The target is an Rrf2 family protein from Actinomycetes.

Target sequence: MLDIRFSSGLMAMLILAAAEEDGAPTLSSAQLAERMDTNASLVRKLLVPLARAELVVCTKGRAGGARLARPAEQITLAEIYRCSTGDKPLWNCRSGNEHDCRVAANAQSYFAELTAEAEQAVLGALGDRTLADGVRELQRLDREPSTSPAGTPHETASVEGLGRGK

Starting minibinder sequence: SQAAKMRAQFSRVRRKFAKFEKEGDPKFQSLIKRIVALLGVLEKSEGTAEELENEMNPLMKVVDELLDEYLADLSKALLDVFVELDNIN

The two are predicted to dock like this:
């Protein structure tokens, strides 16, 4: 299951990677929270698994915050997926080994097989894509605004929000 | 039961946090000791899984306070314990 944990983890990592390219590699929890439209407490909780996986480094002090632990070219989306989703399976099945029904008695094993296959498919779709690939794609999307003449031109570059700070 | 699994997880995580009670400055130690104490209450609490989740709120406030000041100071070993705590939900 690709839940909000993966998308939030990926968003934080993309923001840090873009900030590094812009010459400001360290962002406080408050700066990240503003760019993610959330609060600093939730960002700090999100940073815990990223720091545990050595994808970010957190430093203290007035100039402190979070930064990438490795070059963006060396961080894969699959790594971010694994640390952001934790040990929670895509499809959880309640334990029930003491049932006399063959479905109930075997459901945990069957769901484990399905979950493993589904998770491999997710990891396969992410492939070898790096965080740097993600930043480059966002830059491409930002340079190629929508060609639809919707009459609201100030909305042609939603990706531009990553660099505004506010 | 799910509640029984949660209580076992609280007990395991409590024992892991207890290893850090004498590390860091006095405020950090105090916050770790409060986490250990609250996990001790939770592991002995009666109720459904939903009731246990609601009873975690005081614990999560202490966690928020600790992370607000000490996130950059956490060792890899301690970060692992916080990830394990987060997985209880």
């Amino acid at each position: 299951m690709l839940d909000i944990r993966f998308s939030s983890g990926l968003m934080a990592m993309l923001i840090l990677a873009a900030a590094e390219e812009d010459g400001a590699p360290t962002l406080s929890s408050a700066q990240l929270a503003e760019r993610m439209d959330t609060n600093a407490s939730l960002v700090r909780k999100l940073l815990v698994p990223l720091a545990r996986a050595e994808l970010v480094v957190c430093t203290k002090g007035r100039a402190g915050g979070a930064r990438l632990a490795r070059p963006a070219e060396q961080i894969t989306l699959a790594e971010i997926y694994r640390c952001s989703t934790g040990d929670k399976p895509l499809w959880n099945c309640r334990s029930g080994n003491e049932h006399d029904c063959r479905v109930a008695a075997n459901a945990q094993s069957y769901f484990a097989e399905l979950t493993a296959e589904a998770e491999q498919a997710v990891l396969g779709a992410l492939g070898d894509r790096t965080l740097a690939d993600g930043v480059r794609e966002l830059q491409r999307l930002d340079r190629e605004p929508s060609t639809s003449p919707a009459g609201t031109p100030h909305e042609t570059a939603s990706v531009e929000g990553l660099g505004r700070g506010k | 039961s799910q509640a029984a699994k949660m209580r076992a997880q609280f007990s395991r995580v409590r024992r892991k946090f207890a290893k850090f009670e004498k590390e860091g400055d006095p405020k950090f130690q105090s916050l770790i000791k409060r986490i250990v104490a609250l996990l001790g209450v939770l592991e002995k609490s009666e109720g459904t899984a939903e009731e246990l989740e609601n009873e975690m709120n005081p614990l999560m406030k202490v966690v928020d306070e600790l992370l607000d000041e000490y996130l950059a100071d956490l060792s890899k070993a301690l970060l692992d314990v916080f990830v394990e705590l987060d997985n209880i939900n």

All structures and outcomes here come from comparing computer predictions, not from measurements.

What happens when D68, in helix 3 of the starting binder, becomes tyrosine (D68Y)?

Result: The mutation is predicted to impair binding severely. In the starting design, which is the template, D68 lies against the target's R44 and forms a salt bridge with it. The variant cannot be placed reliably on the target. Tyrosine removes the negative charge and adds a bulky ring, and either change could be responsible.

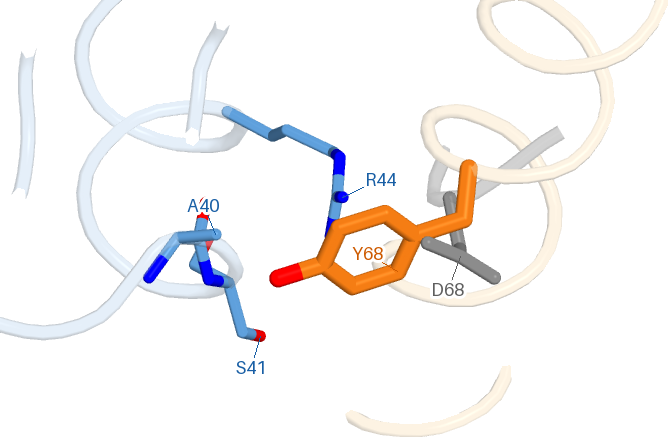
D68Y laid onto the template's pose near target A40, S41 and R44, with the old side chain gray, the new one orange and target residues blue. These views use one predicted model apiece and draw its polar contacts as dashes; only those that persist from model to model count as bonds in the text.

How does the binder fare with A72T in helix 3 and V83F in helix 4?

Result: Predicted binding is greatly impaired. The template's A72 nestles against target C58, T59 and K60, while its V83 meets target P49 and R52. Both replacements are larger and might crowd these sites, but the variant has no dependable bound structure, and the two effects cannot be separated.

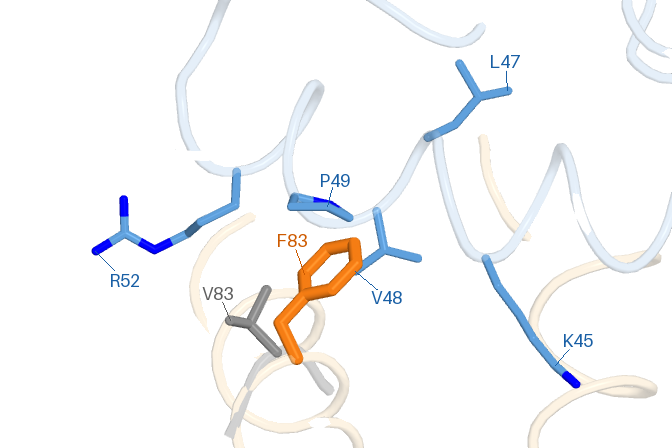
V83F overlaid on the template's pose, with target V48, P49 and R52.

What if binder position 72 alone changes, to aspartate (A72D)?

Result: This is predicted to impair binding heavily. Alanine offers only a methyl group to target C58, T59 and K60, where a strand runs into a loop. Aspartate is larger and costly to strip of water, which may suit such a close fit poorly. Its own contacts remain uncertain in this variant.

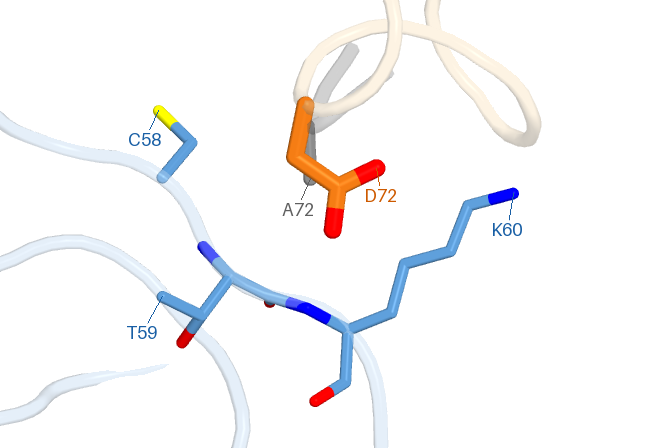
A72D beside target C58, T59 and K60.

What comes of pairing L67F in helix 3 with F82I in helix 4?

Result: Together they are predicted to impair binding by a wide margin. In the template, L67 rests on target K45 and V48, whereas F82 only grazes V48. A rigid ring at 67 may fit less well than leucine, but no trustworthy pose emerges to show this, and neither mutation is tested alone.

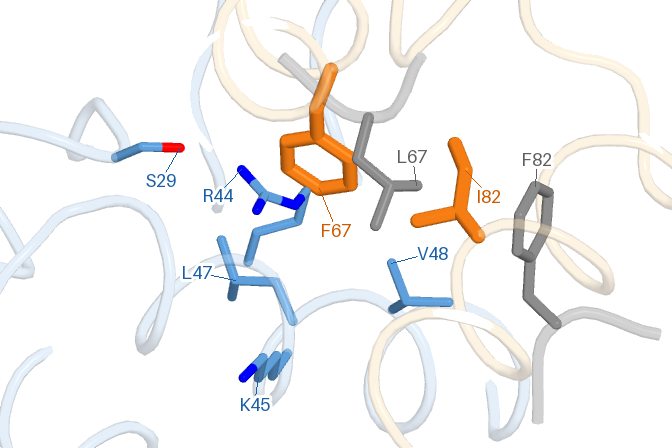
L67F and F82I with target R44, K45, L47 and V48.

What is the effect of L79E, in the binder's helix 4?

Result: A large impairment of binding is predicted. Binder L79 sits against V48, A51 and R52 on a target helix, and with glutamate there the binder finds no convincing placement. The nearby arginine might seem to invite an acid, but the patch probably needs a nonpolar partner for its valine, its alanine and the arginine's hydrocarbon stem.

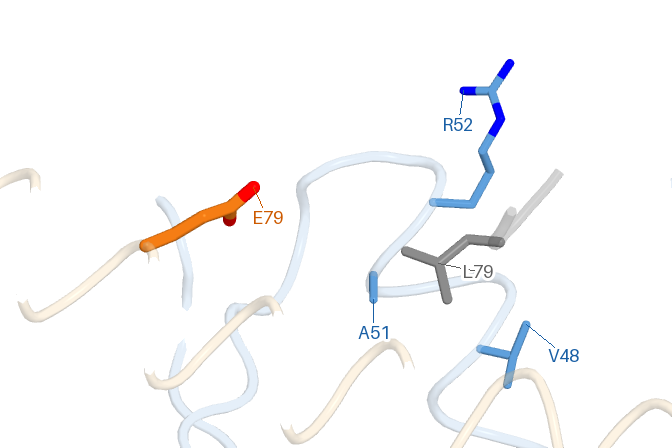
L79E superimposed on the template's pose near target V48, A51 and R52.

How does leucine do at position 72 of helix 3 (A72L)?

Result: It is predicted to impair binding sharply. The fit of binder A72 against target C58, T59 and K60 gives way to an uncertain arrangement. Since nonpolar leucine and charged aspartate both fare poorly, limited room is a likelier common explanation than charge.

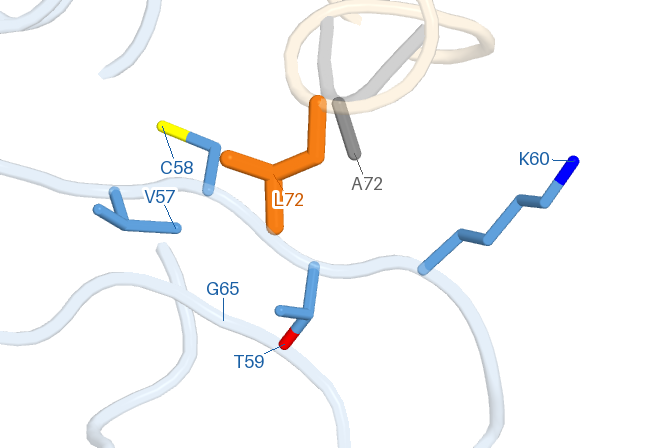
A72L laid onto the template's pose, with target V57, C58, T59 and K60.

Does K5R, in the binder's helix 1, make a difference?

Result: Predicted binding is essentially unchanged, and the template keeps its lysine. Binder K5 makes a hydrogen bond to target S95, while arginine retains the positive charge but finds no lasting partner on the target. That hydrogen bond therefore seems to contribute little.

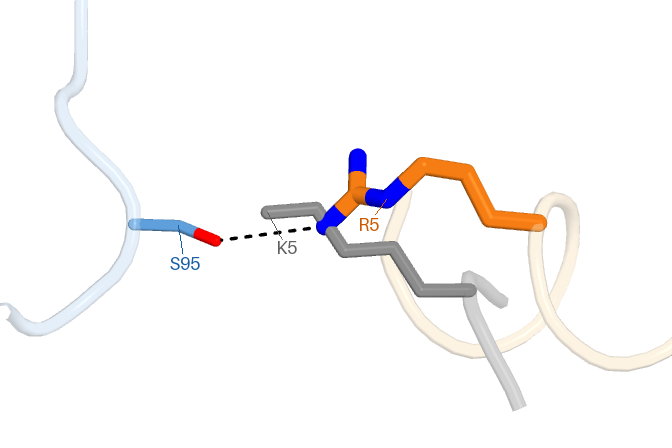
K5R and target S95.

What do L79Q and F82W do together in helix 4?

Result: The pair is predicted to impair binding greatly. Glutamine puts a polar amide where binder L79 covered target V48, A51 and R52, and tryptophan enlarges a side chain that only brushed V48. Losing the leucine is a plausible cause, given L79E, but the variant's pose is unreliable and tryptophan may share the blame.

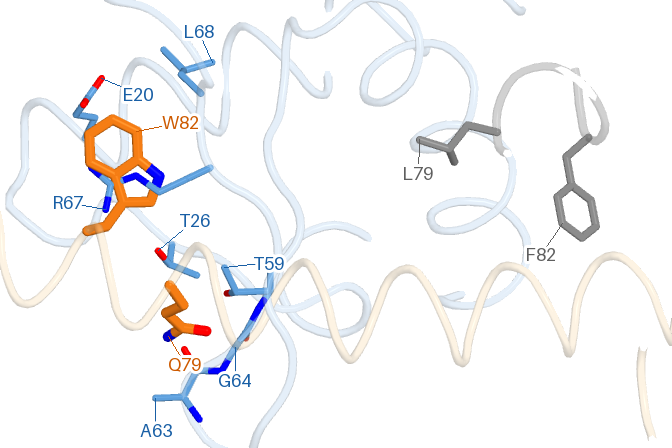
L79Q and F82W overlaid on the template's pose, with target residues including T59, A63, G64 and R67.

What about F82L by itself, in helix 4?

Result: This mutation is predicted to improve binding, and the variant becomes the template. Leucine, like phenylalanine before it, makes only glancing contact with target V48. Elsewhere, binder D80 stops resting against target R52. These contacts do not explain the gain, although a smaller nonpolar side chain might help the binder's helices settle.

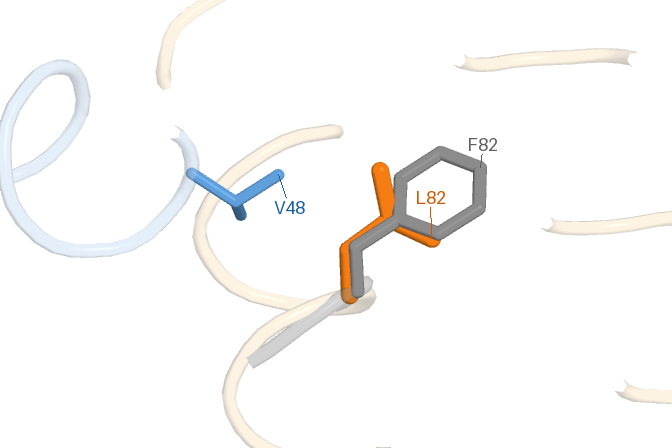
F82L near target V48.

With L82 carried forward, how does V83Q in helix 4 turn out?

Result: Binding is predicted to be badly impaired. Binder V83 supplies a compact nonpolar surface to target P49 and R52, and the glutamine variant has no well-defined position on the target. A proline ring offers an amide side chain no hydrogen bonds, so the polar replacement is probably a poor match.

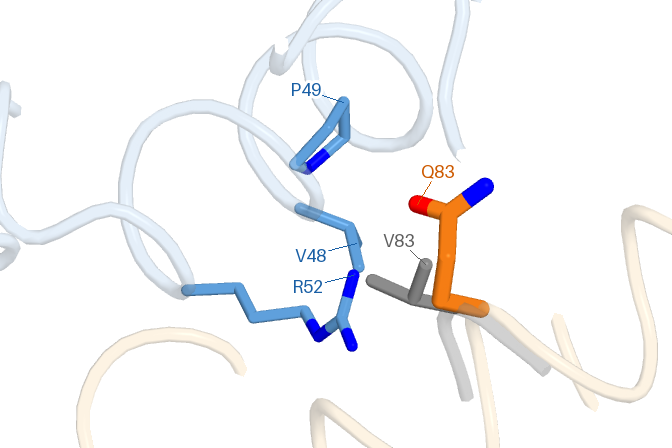
V83Q with target V48, P49 and R52.

What follows from combining E69D in helix 3 with L79K in helix 4?

Result: The combination is predicted to impair binding strongly. Binder E69 has no persistent target contact, whereas the lysine at 79 brings a positive charge to a largely nonpolar patch beside target R52. That makes L79K the likelier cause, though the mutations are not separated and the new contacts cannot be established.

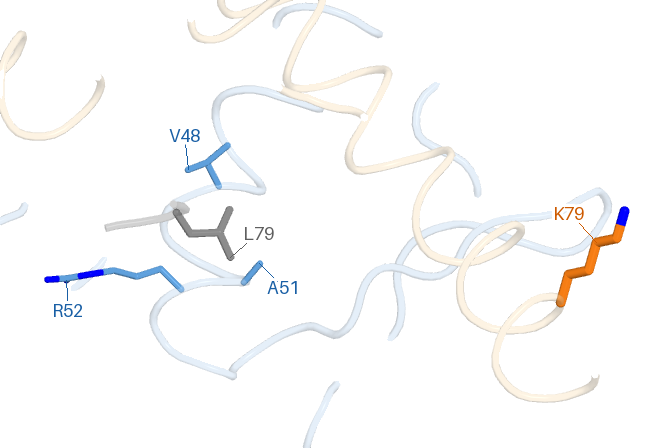
L79K placed on the template's pose beside target V48, A51 and R52.

And if the binder's L79 becomes alanine (L79A)?

Result: Modelled binding is again severely impaired, with no reliable bound arrangement. Alanine is nonpolar but probably too short to reach across the target surface around V48, A51 and R52. Taken with the other substitutions here, this suggests that position 79 needs both the bulk and the hydrophobic character of leucine.

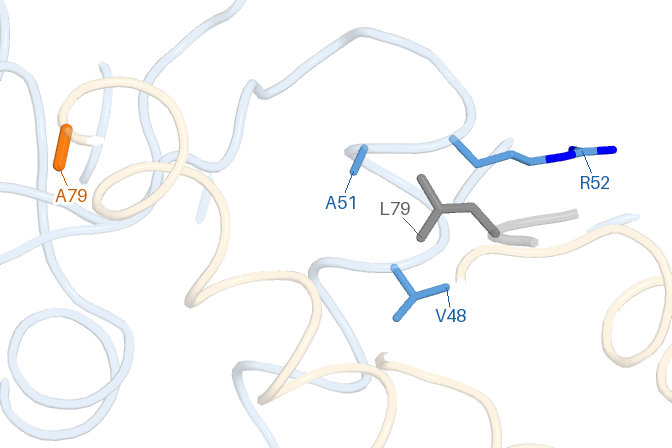
L79A superimposed on the template's pose, with target V48, A51 and R52.

How does the template respond to K76P and V83I, both in helix 4?

Result: The two are predicted to improve binding greatly, and both join L82 in the template. Binder K76 only skimmed target R52 and E54 in the previous template, whereas P76 sits against R52. Binder I83 keeps valine's contacts with target P49 and R52 and also reaches V48. Binder D80 comes to rest on R52 again.

Isoleucine's extra carbon plausibly fills out the nonpolar contact while preserving valine's branched shape. Proline often disrupts helices, but it can be tolerated near the start of one, as appears to happen here. Neither mutation is tried alone, so the credit belongs to the pair.

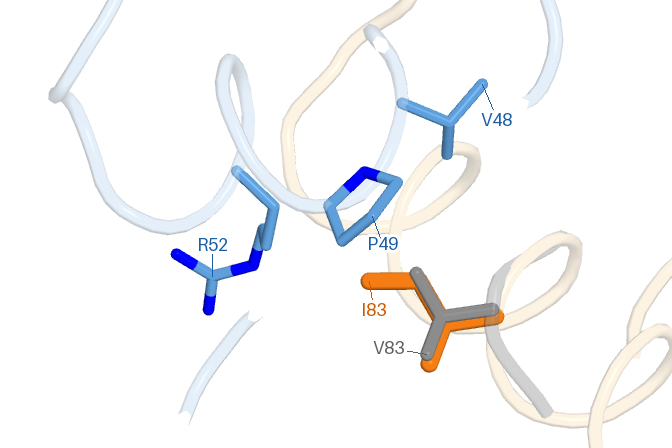
V83I beside target V48, P49 and R52.

What does A72D in helix 3 do on this updated template?

Result: Once more it is predicted to impair binding heavily, so alanine stays. This time the contacts can be read. Binder D72 still lies against target C58, T59 and K60, and it adds a hydrogen bond to the K60 backbone, but the neighbouring binder residue D73 loses its close fit against K60. The new bond apparently cannot repay the cost of accommodating a larger, charged group.

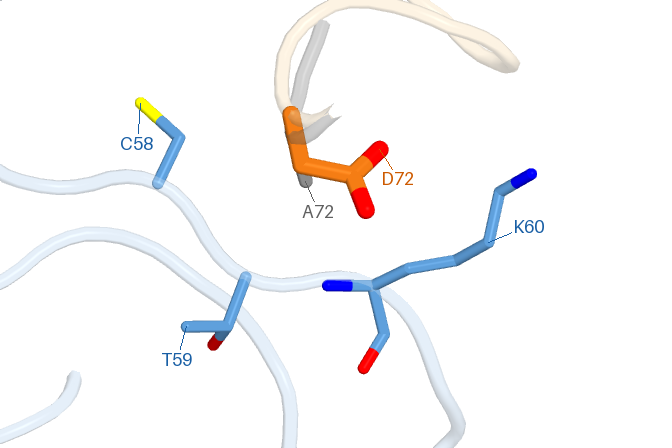
A72D with target C58, T59 and K60.

What if A72D is accompanied by M60G, also in the binder's helix 3?

Result: Relative to the template, predicted binding is greatly impaired. Binder D72 again touches target C58, T59 and K60 and bonds to the K60 backbone. The faint contact between binder M60 and target K45 disappears with glycine. Binder D64 trades its salt bridge with target R44 for one with K45 and no longer rests on S41, while binder L79 loses its contact with target V48.

Glycine may loosen the helix and let the interface shift. However, A72D is already very damaging by itself, so the share due to M60G is unclear.

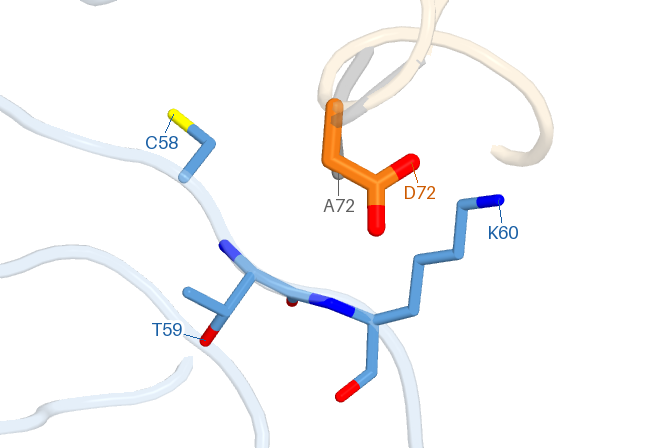
A72D in the double variant, near target C58, T59 and K60.

What happens when D86, in the binder's helix 4, becomes phenylalanine (D86F)?

Result: The change is predicted to improve binding and is carried into the template. Binder D86 had only a marginal contact with target K88, while F86 lies against target K45 and V48. Its ring probably gains nonpolar contact with the valine and the lysine's hydrocarbon stem. This seems to outweigh the accompanying loss of contact between binder L79 and target V48.

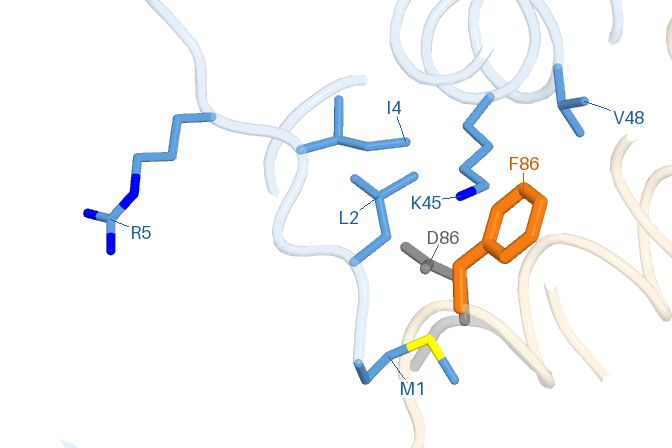
D86F with target K45 and V48, along with target M1, L2, I4 and R5.

Which design comes out best overall?

It is the variant carrying K76P, F82L, V83I and D86F. It is predicted to bind far better than the starting design, and its interface is modelled with confidence.

Final sequence: SQAAKMRAQFSRVRRKFAKFEKEGDPKFQSLIKRIVALLGVLEKSEGTAEELENEMNPLMKVVDELLDEYLADLSPALLDVLIELFNIN

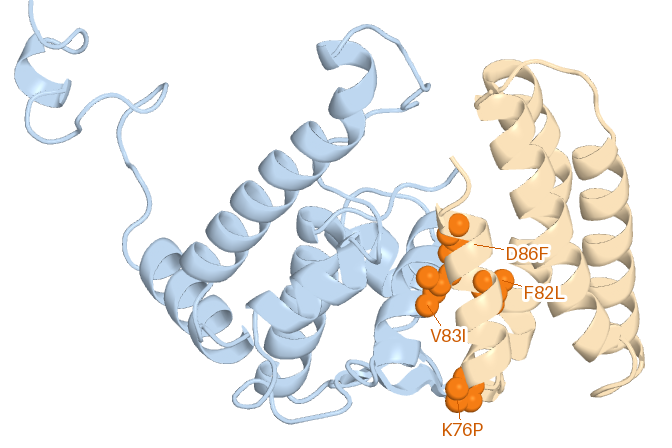
The whole final complex, with the target pale blue, the binder pale orange and the side chains that differ from the start as orange spheres.

What does this target want from a binder?

On binder helix 3, the predictions favor acidic residues facing the target's basic ones. D64 and D68 form salt bridges with target R44, D64 also hydrogen-bonds to target S41, and D73 pairs with target K60. Among these acids, binder L67 meets target R44 and V48, and binder L71 meets target L47 and C58. Positions 64, 71 and 73 are never mutated, so their roles rest on the modelled contacts alone. Position 72 favors a small alanine against target C58, T59 and K60.

On binder helix 4, the predictions favor nonpolar side chains along the target helix bearing K45, V48, P49 and R52: leucine at 79, isoleucine at 83 together with proline at 76, and phenylalanine at 86. Binder D80 adds a salt bridge to target R52. Leucine is preferred to phenylalanine at 82, despite making little direct contact.

The computed outcomes argue against enlarging the binder's A72, replacing its D68 with a neutral ring, shortening L79, or putting polar side chains at 79 or 83. A nearby opposite charge or an extra hydrogen bond does not appear to make up for losing a close nonpolar fit.